The target was a glyoxalase/fosfomycin resistance/dioxygenase domain-containing protein.

Target sequence: MENTMKKITPNIMVADVNATINYYKNNLDFQIVMGVSEQKEVKMGDTATETILTWAMIKKDDVEIMLQRKDSMIEELSEFKGLKIGGTFTMYISMQDVKNFYDKIKDKVEIIKEIHKTFYGADEFVIKDLNGYIIYFAEAQNG

Starting nanobody, numbered sequentially along the chain: QVQLVESGGGLVQPGRSLRLSCAASGYEYLIIGMAWYRQAPGKQRELVASILEKGYTGYADSVKGRFTISRDNGKNTVYLQMNSLKPEDTAVYYCNVDPDDYWGQGTQVTVSS

Computed backbone of the complex, before any changes:
Amino acid sequence: MENTMKKITPNIMVADVNATINYYKNNLDFQIVMGVSEQKEVKMGDTATETILTWAMIKKDDVEIMLQRKDSMIEELSEFKGLKIGGTFTMYISMQDVKNFYDKIKDKVEIIKEIHKTFYGADEFVIKDLNGYIIYFAEAQNG
Amino acid sequence: QVQLVESGGGLVQPGRSLRLSCAASGYEYLIIGMAWYRQAPGKQRELVASILEKGYTGYADSVKGRFTISRDNGKNTVYLQMNSLKPEDTAVYYCNVDPDDYWGQGTQVTVSS
């Protein structure tokens, strides 16, 4: 029987799920899909942020990110105790029309690297989100 | 290819029960969120119940205490146990999966004397 992996979805530790949703929604065009409240109740769609959330899923096109409040993440796995928000990894998002997206958001977010060409010729820029996560946006290559 | 197939609908008298099923096929991974929506003639589609892979649930106020959502993660199948059915529960019931936003074709539930 072969082992086959199908999908990876990052679940990032955040200080405030609602604030992080609002940051990604208002600055990066993400939408909330669903969340879980402090009372362990599922909340769906845009009205989910009317309650305090401990976890959520956000999405832009095919890009999906899960957000989990630090205390909830530690409760689930004590290995997160003592770890700092912001991580030691980066997220790399391939997208179309990255120059236009840069122009749209550059005055709304903390830019780490302005739009530039990589050594392999792709347009790219880099931001830091409100929790300190580093995100690359790069022009996708069509096939 | 992904397909969602609802079943279990029908015509029942008020106060009776029905159990709806929705099987997701074409998925090769565990679906994070599954939900039931319903749409009555002339009305907008509304959320009835939702469930996450870890078992957290949510319900519309109109069905709390009467409906129970559950899932079999091994089969990517979601169920809706509908007890104490009322005429206002009459609708086409649709299953939905998140975040991919696939929908089934729906199954009719009619509650009438």

All structures and binding outcomes here were computed, and none was measured.

## Step 1: G33M and P99W

With G33M and P99W, the target was predicted to be held far more weakly. In the binder, G33 (CDR1) had grazed target M34, while P99 (CDR3) had rested against target V33, M57 and E64 and made a backbone hydrogen bond to K59. The variant could not be placed reliably. Either larger side chain may have crowded the interface.

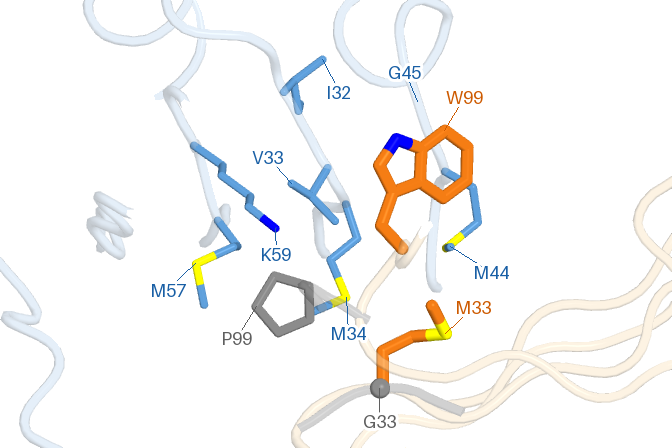
G33M and P99W laid onto the earlier pose near target V33, M34, M57 and K59, with old side chains gray, new ones orange and target residues blue. Here and below, any dashes link polar atoms that lie close in one sampled model; the text follows the consensus of the predictions, so the two can differ.

## Step 2: D98T

The D98T variant was logged as predicted to bind more tightly than the running best. In CDR3, aspartate had touched target V33 and M34; threonine touched M34 and M44. Removing a charge beside these nonpolar residues plausibly helped. The mutation was carried forward.

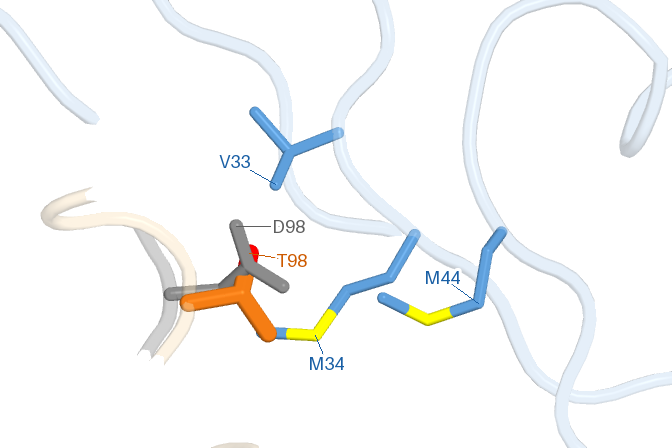
D98T with target V33, M34 and M44.

## Step 3: Y56P

Y56P left the nanobody a much weaker predicted binder. The CDR2 tyrosine had lain against target K40, whereas proline only skimmed V36, K40 and V42. Binder D100 gained a salt bridge to target K7, but this apparently could not make up for losing the broad aromatic ring.

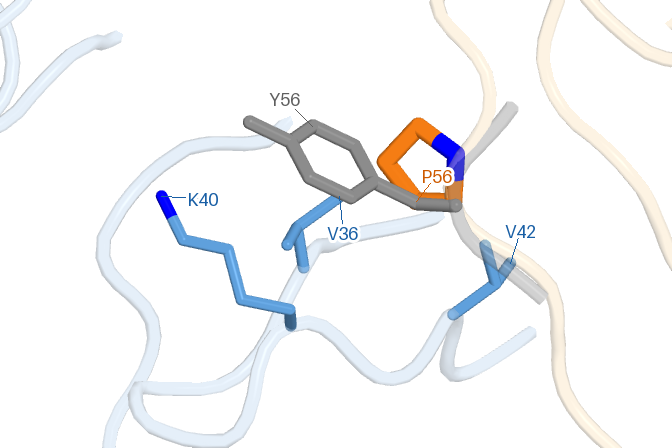
Y56P with target V36, K40 and V42.

## Step 4: S50D and T98G

If S50D and T98G were made, the prediction ran, binding would be badly compromised. Binder S50 (CDR2) had contacted target V42 and M44, and T98 had contacted M34 and M44. No dependable complex emerged. Placing a charge on this greasy patch and removing a side chain from it could each have hurt.

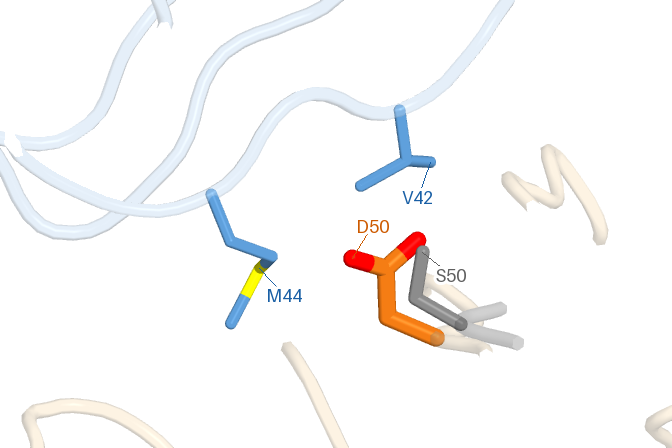
S50D with target V42 and M44.

## Step 5: Y56K

With Y56K, the modelled hold on the target was far weaker. The tyrosine's contact with target K40 gave way to an uncertain binding position. Lysine offered no flat ring to lie along K40 and may also have been repelled by it.

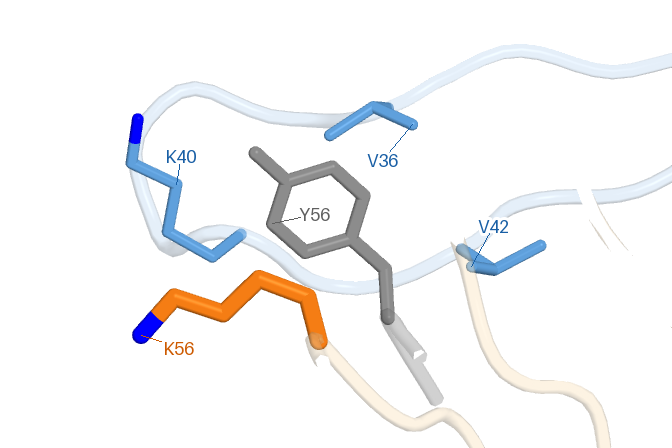
Y56K with target V36, K40 and V42.

## Step 6: G33K and Y56E

G33K with Y56E was logged as a far looser predicted binder than the running best. The binder's glycine had sat at the edge of target M34 and its tyrosine against K40; the variant had no trustworthy placement. Glutamate could in principle have paired with K40, but the accompanying bulky, charged residue at 33 obscured its own effect.

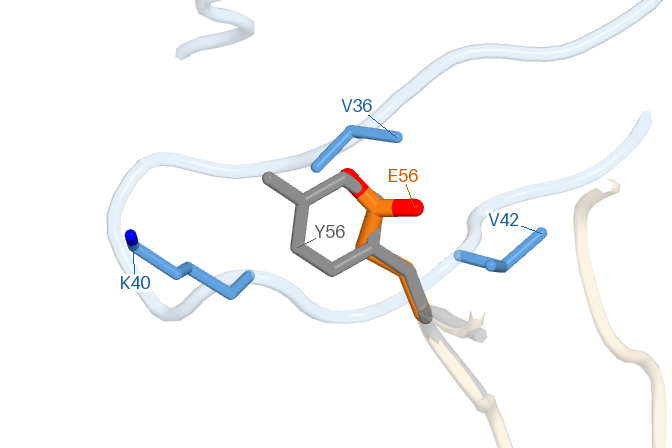
Y56E laid onto the earlier pose near target V36, K40 and V42.

## Step 7: Y29T and D100N

Y29T and D100N left a far poorer binder in the prediction. Binder Y29 (CDR1) had leaned on target K6, and D100 (CDR3) had sat near the like-charged target E64. The new contacts could not be established. Any relief from that repulsion seemed outweighed by losing the ring, the charge near target K7 and K59, or both.

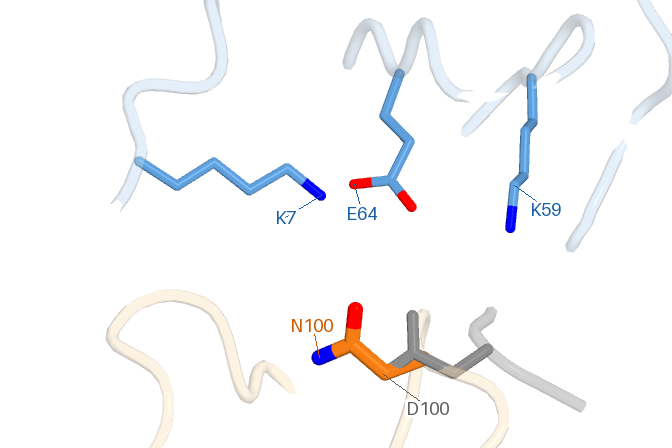
D100N with target K7, K59 and E64.

## Step 8: S50D and Y56N

Making S50D and Y56N was expected to impair binding severely. Binder S50 had met target V42 and M44, and Y56 had met K40, but the variant settled into no convincing arrangement. As in step 4, aspartate at 50 came with another mutation, so its own cost remained unknown.

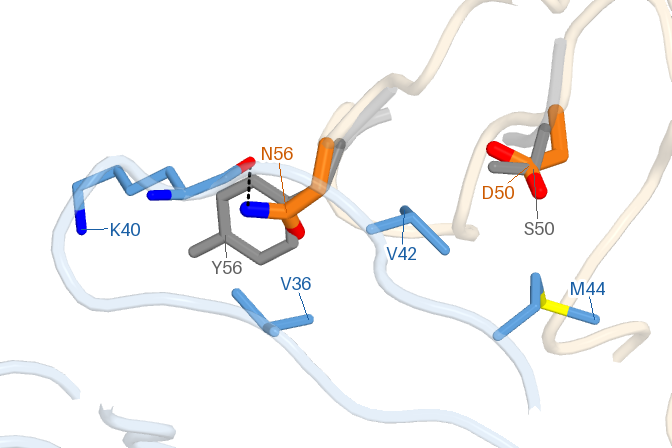
Y56N and S50D with target V36, K40, V42 and M44.

## Step 9: Y56R

With Y56R, the target was predicted to be gripped much less firmly. The contact with target K40 was again replaced by an unresolved placement. Proline, lysine and arginine had now each fared badly alone, which suggested that losing tyrosine's shape mattered beyond any charge repulsion.

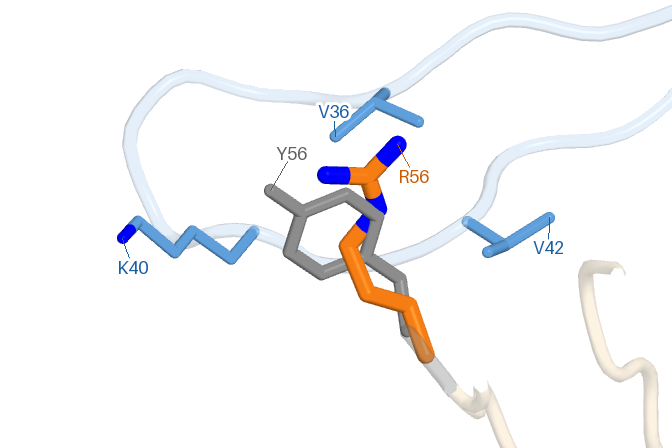
Y56R with target V36, K40 and V42.

## Step 10: D100E

The D100E variant was logged as expected to bind more loosely than the running best. Aspartate had been close to target E64; glutamate only brushed target K59. The charge was unchanged and the unfavorable neighbor was no longer in contact, so the contacts did not explain the decline.

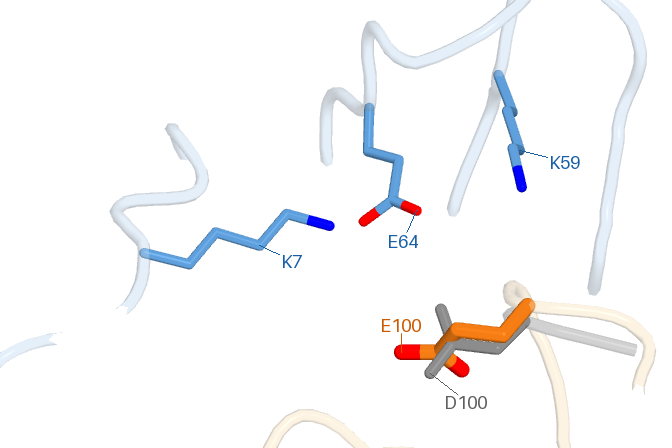
D100E with target K7, K59 and E64.

## Step 11: E28Y

E28Y left the nanobody a weaker predicted binder. The CDR1 glutamate had both touched target K6 and formed a salt bridge with it. Tyrosine kept the contact but lost the bridge, suggesting that this lysine was better served by a negative charge.

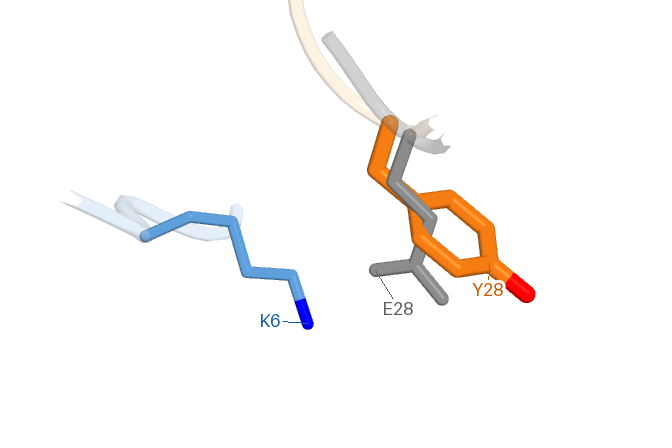
E28Y with target K6.

## Step 12: E28D and T98N

If E28D and T98N were made, the prediction ran, binding would improve. The shorter acid at 28 kept both the contact and the salt bridge with target K6. Asparagine at 98 touched target V33 and M34 instead of M34 and M44, restoring the original aspartate's contacts without its charge. Neither mutation was tested alone, so the gain belonged to the pair, and both were carried forward.

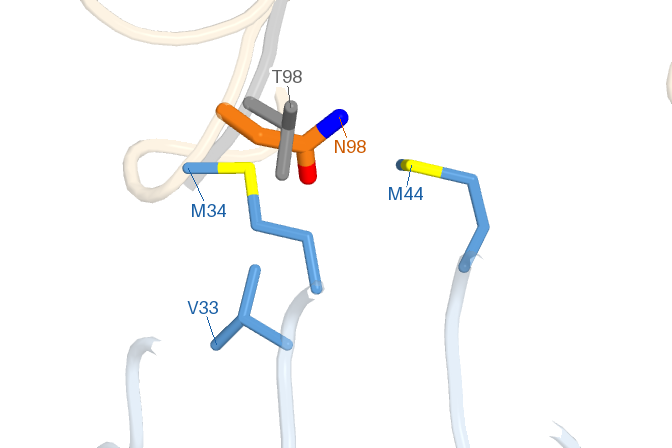
T98N with target V33, M34 and M44.

## Step 13: G33S

With G33S, the computed hold on the target was weaker. Serine made fuller contact with target M34 than glycine had, but binder L52 and N98 lost their contacts with M34, and S50 lost its contact with V42. Even a small side chain here seemed to displace its neighbors, consistent with the earlier variants carrying methionine or lysine.

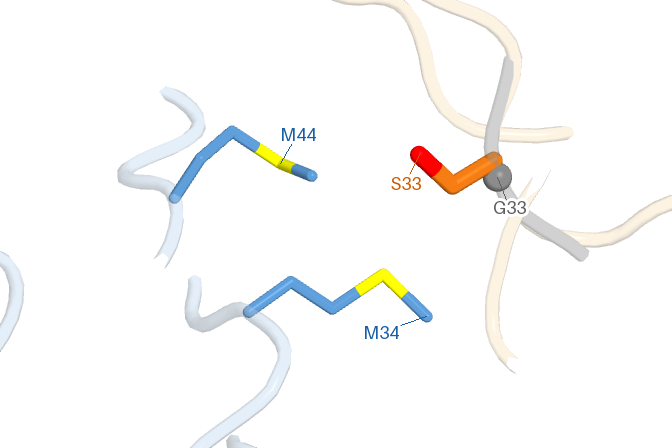
G33S with target M34 and M44.

## Step 14: L52I and P99F

L52I with P99F was logged as far looser in modelled binding than the running best. Binder L52 (CDR2) had nestled among target M34, V42 and W55, and P99 against V33, M57 and E64, with its backbone bonded to K59. No credible complex was obtained. Isoleucine's different branching or phenylalanine's bulk may have spoiled a close fit.

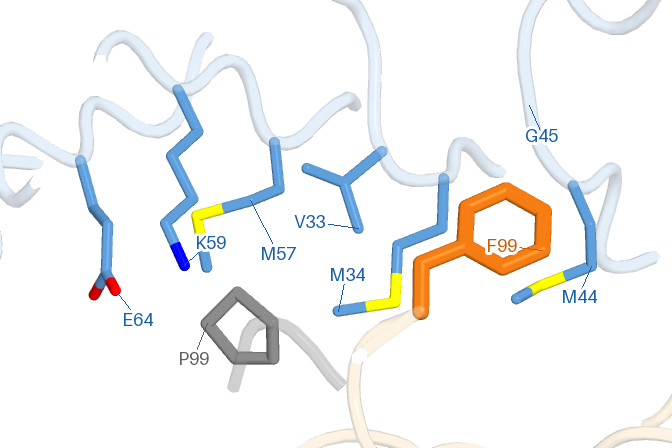
P99F laid onto the earlier pose near target V33, M57, K59 and E64.

## Step 15: D28E and D100V

D28E and D100V left a much weaker binder by prediction. Binder D28 had formed a salt bridge with target K6, and D100 one with K7 despite lying near E64. The variant's position was undetermined. Glutamate at 28 had paired with K6 in earlier designs, making the uncharged valine the likelier cause, though it was not tested alone.

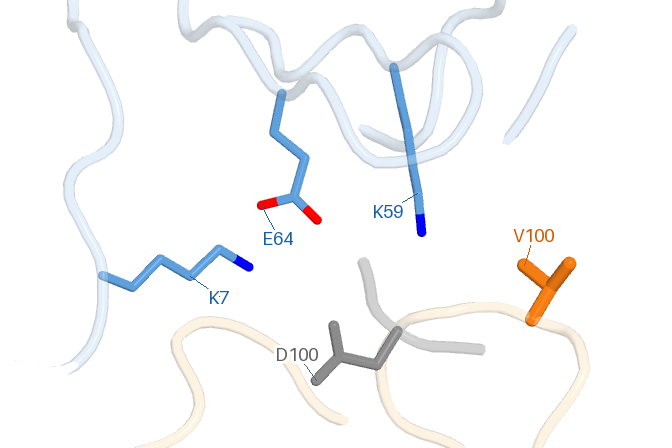
D100V with target K7, K59 and E64.

## Step 16: G58N

Making G58N was expected to compromise binding. The CDR2 glycine had scarcely reached target V42, while asparagine lay against it and hydrogen-bonded to its backbone. Binder Y29 also gained contact with target K7, and D100 a salt bridge with K59. These added contacts did not account for the poorer outcome.

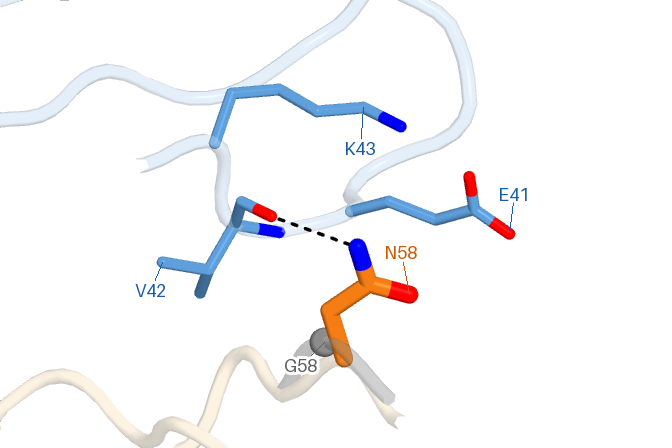
G58N with target E41, V42 and K43.

## Final design

The best design overall came from step 12 and differed from the start by E28D and D98N. It was predicted to bind far better than the starting nanobody, with moderate confidence in the modelled interface.

Final sequence: QVQLVESGGGLVQPGRSLRLSCAASGYDYLIIGMAWYRQAPGKQRELVASILEKGYTGYADSVKGRFTISRDNGKNTVYLQMNSLKPEDTAVYYCNVNPDDYWGQGTQVTVSS

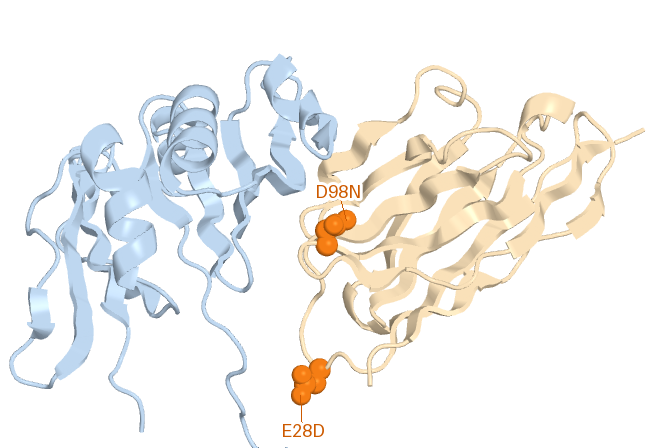
The final complex, with the target pale blue, the binder pale orange and side chains that differ from the start as orange spheres.

## What the target wanted

The predictions favored close, uncharged contacts on the target's nonpolar strands. Binder I32, L47, S50 and L52 together covered target M34, V42, M44 and W55, while P99 met V33 and M57. Position 98 did better with threonine than aspartate, and better still with asparagine alongside D28. Position 56 favored tyrosine against target V36 and K40. Backbone hydrogen bonds joined binder T57 to target V42 and binder P99 to target K59.

Around this core, the favored design paired binder D28 with target K6, D100 with K7 and K54 with E76, and laid Y29 against K6.

The predictions argued against replacing Y56, adding side chains at G33 or G58, removing the acid at 28 and lengthening the one at 100. On weaker evidence from paired mutations, they also disfavored aspartate at 50, large aromatics at 99 and neutral residues at 100.